# Variants of a minibinder against VNG_1115H

The target was the probable S-adenosyl-L-methionine-binding protein VNG_1115H from Halobacterium salinarum.

Target sequence: MYATPIGYADTRFETAADAPRQGVETPYAANVQVYESFRGGLVGLEPDDRVVVVWWADDADRDVLAVRDGDRGVFTTRSPARPNPVCITPCELLAVDAADGTLAIRGVDMAHGSPVLDLKPALD

Starting binder sequence: SPHMSVSPGERELLERGLEIEARRYLKEHYGLDRNNPDNTPEEREAHEEAVEAMLKMYKRILARRLAAQ

The predicted pose of the binder on its target:
Amino acid sequence: MYATPIGYADTRFETAADAPRQGVETPYAANVQVYESFRGGLVGLEPDDRVVVVWWADDADRDVLAVRDGDRGVFTTRSPARPNPVCITPCELLAVDAADGTLAIRGVDMAHGSPVLDLKPALD
Amino acid sequence: SPHMSVSPGERELLERGLEIEARRYLKEHYGLDRNNPDNTPEEREAHEEAVEAMLKMYKRILARRLAAQ
Repeated sequence: MYATPIGYADTRFETAADAPRQGVETPYAANVQVYESFRGGLVGLEPDDRVVVVWWADDADRDVLAVRDGDRGVFTTRSPARPNPVCITPCELLAVDAADGTLAIRGVDMAHGSPVLDLKPALD
Repeated sequence: SPHMSVSPGERELLERGLEIEARRYLKEHYGLDRNNPDNTPEEREAHEEAVEAMLKMYKRILARRLAAQ
């Protein structure tokens, strides 16, 4: 199985260490840039809706199965350090331009250049 | 214009207009107001980042329109 990125995150955070642990306390804004061949999927996205950004943490340690000195398994956490660093970040959709594939969002927690795998509406 | 282009000064004026529009949009739809005295320094920074994100989108639109002339 292989996932083709649909775009990338354009954030102020040069590395993962620069990004906030959670984007909810003082939500930082950024852009998602969607590649041309996937822009048809943006039709119907509306401002004021929440969008879930599904992204890949390129810099994550993929050899982690346990945390807290072995007291918990990684699958009880949301840590990006895991066998498959698939991350999910609910964001506020401020604006979208489907023709250029650009989203303005708020609540980001990923490094600049992080591959975006998918966009989903939030379920609440 | 017979040149079908804009000067650097005209582009700067157009881009200032985009910033005004981005701030108006964010205030109207999201309540983000740079002049709110209750803003923390962190909230002020986040508001400016929202403006920056909107501006990146608006500037791409402007560049596309100028290239089409």

All structures and binding effects here are model predictions, and experiments might show something different.

## Glu52→Arg/Arg60→Lys

Glu52→Arg/Arg60→Lys, both in the binder's second helix, improved predicted binding and became the working design. Lys60 hydrogen-bonded to target Gln33, whereas the arginine had bonded to target Thr102. Glu52 had lacked a stable partner, and its replacement sat near the like charge of target Arg12. These contacts did not readily explain the gain.

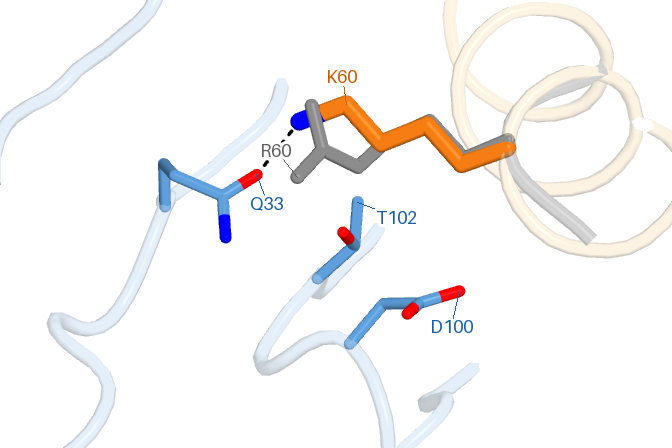
Arg60→Lys with target Gln33, Asp100 and Thr102, showing the old side chain in gray, the new in orange and target residues in blue. The close-ups each come from a single predicted structure, whose polar contacts are dashed; the description keeps to bonds found in a majority of the models.

## Leu26→Val/Glu49→Asp

Predicted binding was reduced by Leu26→Val/Glu49→Asp, and the mutant was dropped. In the first helix, Leu26 had grazed target Leu94, which the shorter valine no longer reached. In the second, Asp49 kept the glutamate's salt bridge to target Arg12 and its packing against target Tyr28. The lost hydrophobic contact may have mattered, though it was slight.

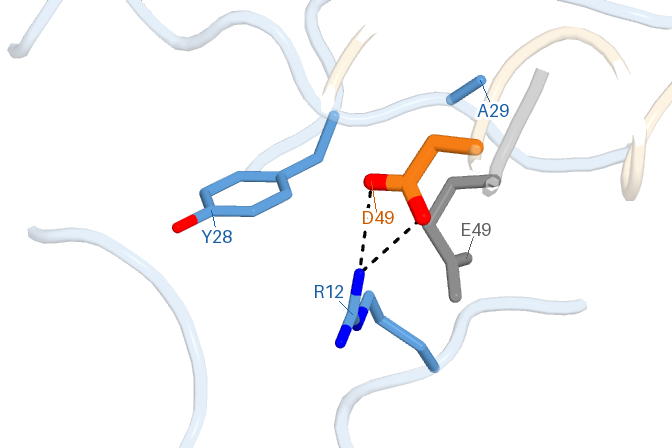
Glu49→Asp beside target Arg12, Tyr28 and Ala29.

## Lys56→Thr/Met57→Val

Lys56→Thr/Met57→Val greatly improved predicted binding, and both second-helix changes were kept. Met57 had lain against target Ala95, Val96, Asp97 and Thr102. Valine held all of these and added target Leu103 and Ala104, suggesting that a compact, β-branched side chain sat better on these strands. Thr56 still rested on target Asn31 but gave up the lysine's salt bridge to target Asp10. Either change could have contributed.

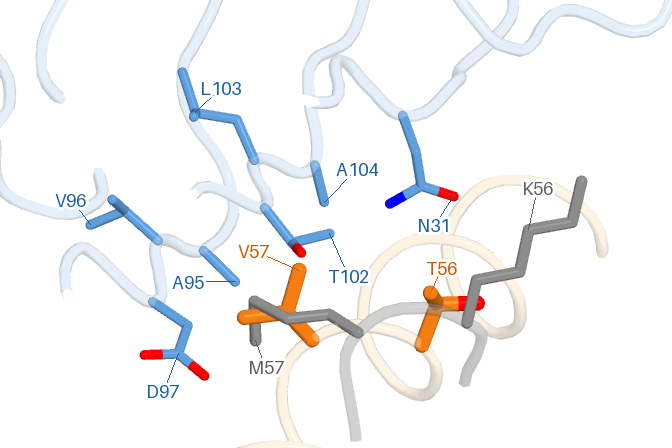
Lys56→Thr/Met57→Val with target Asn31, Ala95 to Asp97, and Thr102 to Ala104.

## Tyr30→Asn/Ala53→Tyr

With Tyr30→Asn/Ala53→Tyr, predicted binding was sharply reduced, so the working design stood. Asn30 hydrogen-bonded to target Glu92 and Arg106 but lost the ring's packing against target Leu94. Tyr53 spread over target Ala29 to Asn31 and bonded to the backbone of target Arg12, while binder Glu42 and Glu45 lost packing on the target's loops. Lost hydrophobic cover and a helix nudged by the bulky ring were both plausible causes.

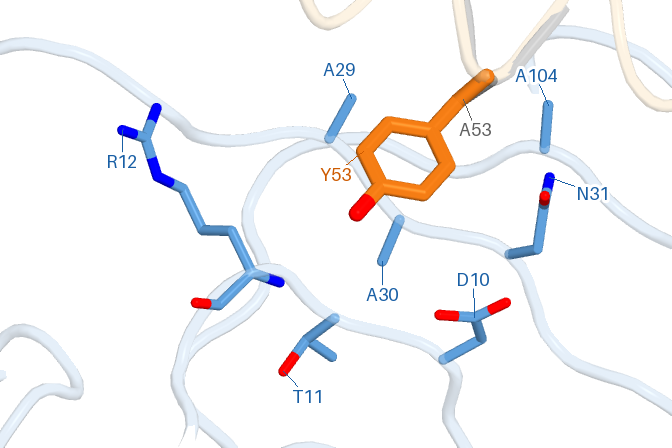
Ala53→Tyr among target residues including Arg12, Ala29, Ala30 and Asn31.

## His29→Arg/Glu49→Asp

A slight improvement in predicted binding followed His29→Arg/Glu49→Asp, and the pair was carried forward. His29, in the first helix, had only brushed target Asp48, whereas the longer, cationic arginine lay against it and formed a salt bridge. Asp49 stayed paired with target Arg12. The new charge pair seemed the likelier source of the gain, although it was not tested alone.

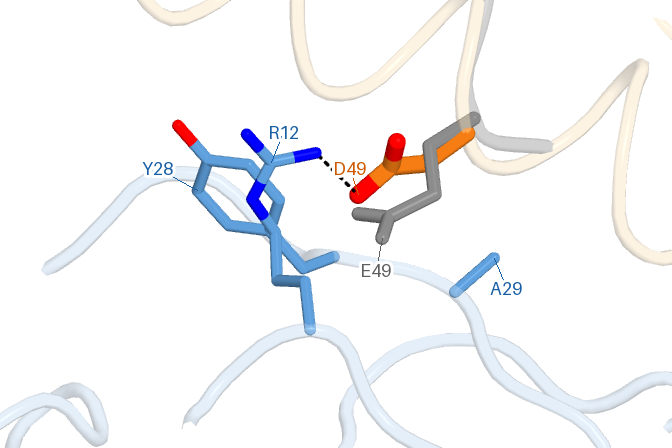
Glu49→Asp with Arg12, Tyr28 and Ala29 of the target.

## Ala46→Ser/Arg64→Glu

The second-helix mutant Ala46→Ser/Arg64→Glu had reduced predicted binding and was set aside. Ser46 kept the alanine's contact with target Tyr28 and added a hydrogen bond to the backbone of target Pro27. Glu64, however, replaced a salt bridge to target Asp97 with a negative charge near both that residue and target Asp100. Repulsion probably outweighed anything the serine offered.

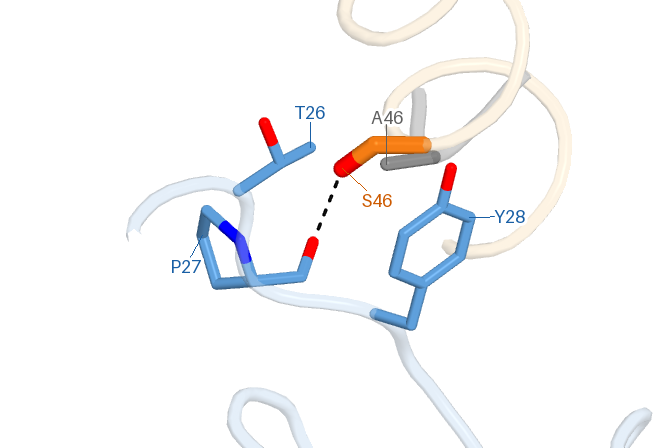
Ala46→Ser next to target Thr26, Pro27 and Tyr28.

## Tyr30→Phe/Asp49→Glu

Tyr30→Phe/Asp49→Glu left predicted binding essentially unchanged and was not adopted. Phe30 lost the hydrogen bond to target Glu92 but still covered target Glu92, Leu94 and Arg106, so the ring appeared to matter more than its hydroxyl. Either acid at binder position 49 formed the salt bridge to target Arg12.

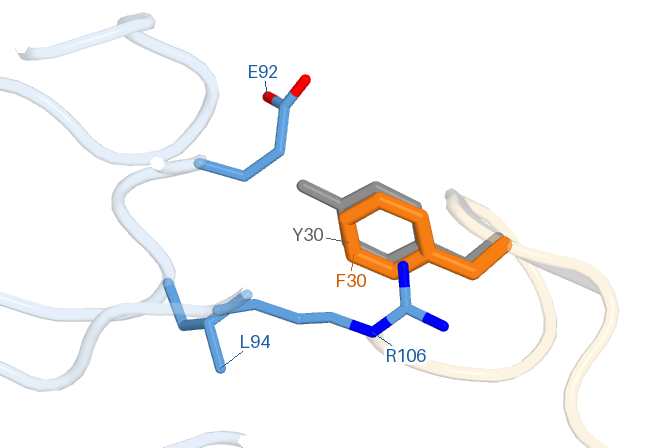
Tyr30→Phe with target Glu92, Leu94 and Arg106.

## Lys27→Arg/Val57→Ile

Predicted binding stayed about level with Lys27→Arg/Val57→Ile, and the working design was retained. Neither basic residue at position 27, in the first helix, engaged the target consistently. Ile57, β-branched like valine, touched the same target residues, including Leu103 and Ala104, and its extra carbon brought no evident benefit.

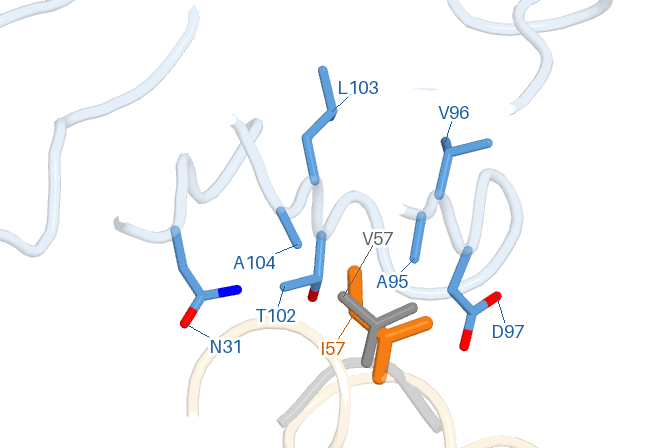
Val57→Ile amid target residues including Ala95, Asp97, Leu103 and Ala104.

## Ala53→Asn/Met54→Leu

Ala53→Asn/Met54→Leu reduced predicted binding and was discarded. Locally the interface looked richer: Asn53 added hydrogen bonds to target Asn31, and Leu54 reached target Ala95 as well as Leu94. But binder Tyr25 lost contacts with target Pro47 and Asp48. A larger residue at position 53 may have shifted how the binder sat, though the leucine could also have been responsible.

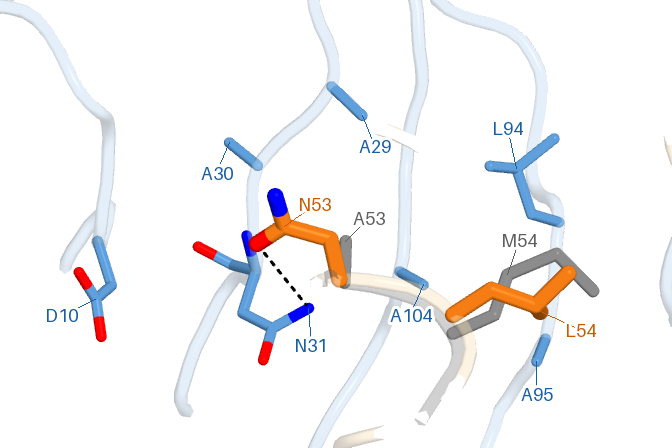
Ala53→Asn/Met54→Leu with target residues including Ala30, Asn31, Leu94 and Ala95.

## Glu42→Ala/Ala46→Val

Glu42→Ala/Ala46→Val made no appreciable difference to predicted binding, and neither change was kept. Glu42 had only skimmed target Thr26 and Tyr28, so the alanine had little to lose. Val46 extended the packing from target Tyr28 to neighbouring Pro27. This end of the second helix seemed tolerant, unless the two effects cancelled.

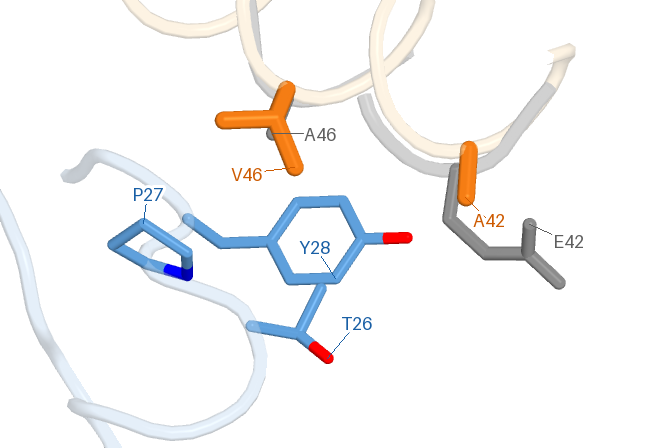
Glu42→Ala/Ala46→Val alongside target Thr26, Pro27 and Tyr28.

## His3→Arg/Lys60→Arg

Predicted binding was effectively unchanged by His3→Arg/Lys60→Arg, which was not taken forward. Position 3, in a binder loop, made no lasting target contact either way. Arg60 reproduced the lysine's hydrogen bonds to target Gln33 and Thr102 and its salt bridge to target Asp100, so in this setting either cation appeared to serve.

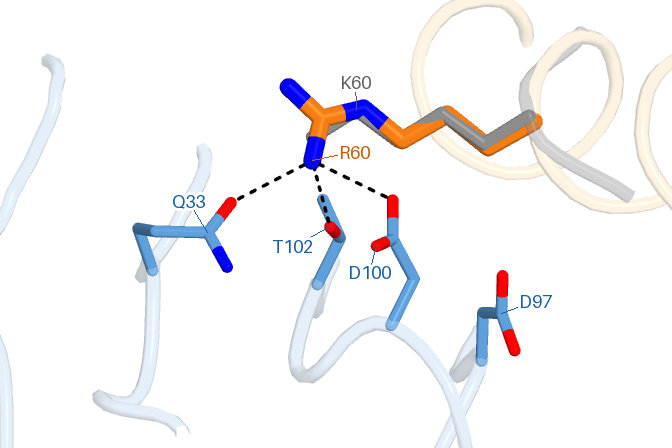
Lys60→Arg with target Gln33, Asp97, Asp100 and Thr102.

## Glu12→Ala/His47→Tyr

The Glu12→Ala/His47→Tyr mutant roughly matched the working design in predicted binding and did not replace it. These binder positions, one in each helix, had no persistent target contact before or after, which fitted the neutral result.

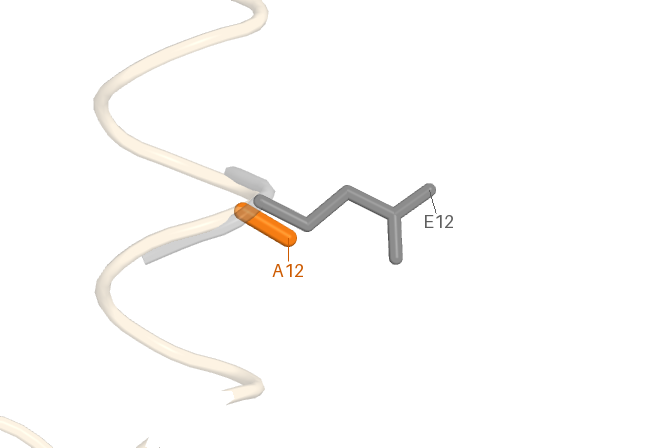
Glu12→Ala, with no target residue near enough to draw.

## Tyr30→Phe/Val57→Leu

Combining Tyr30→Phe/Val57→Leu reduced predicted binding, and both changes were left behind. Phe30 still lay against target Glu92 and Leu94, but lost the hydrogen bond and the contact with target Arg106. Leu57, like the original methionine, missed target Leu103 and Ala104. Since Phe30 had been tolerated in another pairing, the loss of β-branching at position 57 was the stronger suspect.

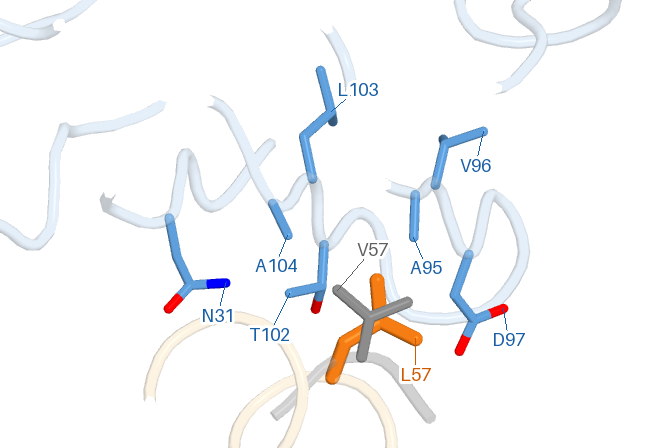
Val57→Leu with target residues including Ala95, Thr102, Leu103 and Ala104.

## Glu43→Gln/Ala53→Pro

Predicted binding fell with Glu43→Gln/Ala53→Pro, so the working design remained. Binder position 43 made only glancing contact with target Thr26 in either form. Pro53 kept the alanine's contacts with target Ala30 and Asn31 and added target Ala29. Proline lacks the amide hydrogen that a helix relies on, however, and may have distorted this one.

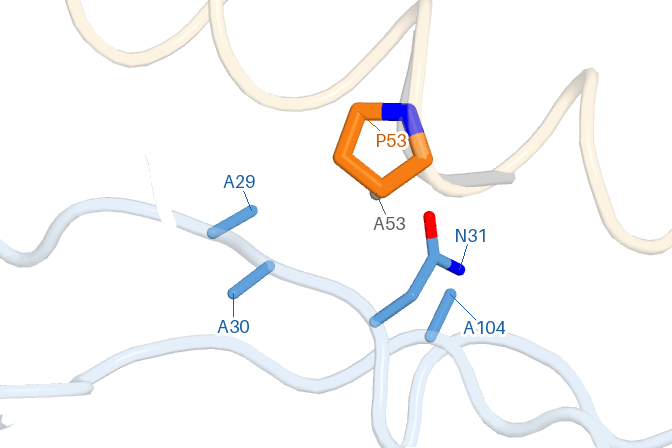
Ala53→Pro near target Ala29, Ala30, Asn31 and Ala104.

## Glu12→Ala/His47→Asp

After Glu12→Ala/His47→Asp, predicted binding was much the same, and the changes were not retained. Neither the old nor the new side chains found a stable partner on the target, and an acid at binder position 47 appeared as neutral as tyrosine had.

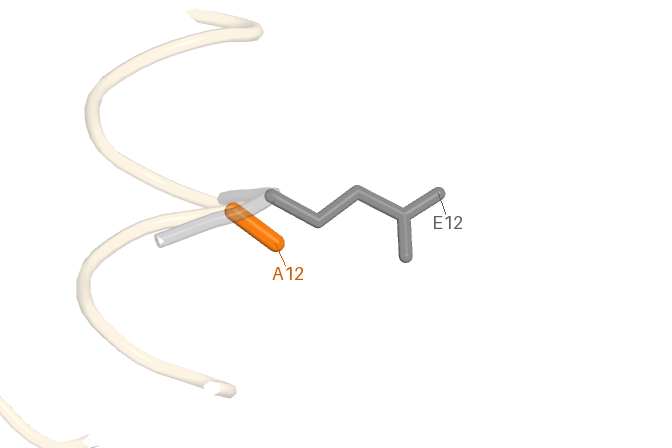
Glu12→Ala on the binder, too far from the target for any of its residues to appear.

## The resulting design and the target's preferences

The best design carried His29→Arg/Glu49→Asp/Glu52→Arg/Lys56→Thr/Met57→Val/Arg60→Lys. Its predicted binding was greatly improved over the start, and its interface was modelled with confidence.

Final binder sequence: SPHMSVSPGERELLERGLEIEARRYLKERYGLDRNNPDNTPEEREAHEDAVRAMLTVYKKILARRLAAQ

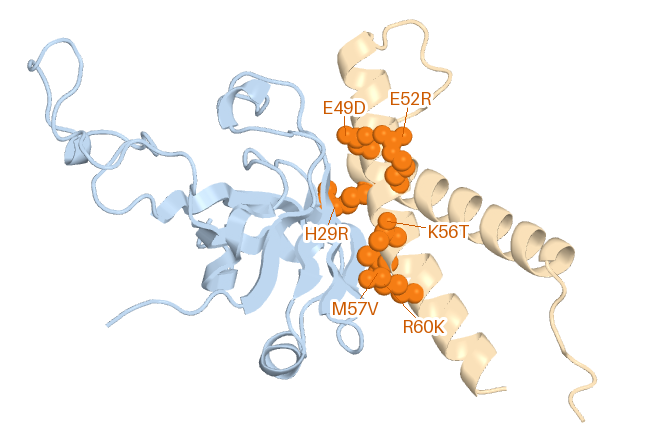
The whole final complex, with the target pale blue, the binder pale orange and side chains that differ from the start as orange spheres.

Because changes came in pairs, preferences at single positions remained inferences. On the binder's second helix, the predictions favored valine or isoleucine at 57, against the target strands bearing Ala95 and Ala104, with threonine at 56 and a small alanine at 53 over target Asn31 and Ala30. Complementary charges flanked this patch: acids at binder positions 45 and 49 for target Arg12, lysine or arginine at 60 for target Asp100, and arginine at 64 for target Asp97.

On the first helix, they favored leucine at 26 and an aromatic ring at 30 over target Leu94, with binder Tyr25 and Arg29 engaging target Asp48. The changes to avoid, judging from mutants with reduced predicted binding, were tyrosine, asparagine or proline at 53, leucine at 57, an acid at 64, and trimming the hydrophobic side chains at 26 and 30.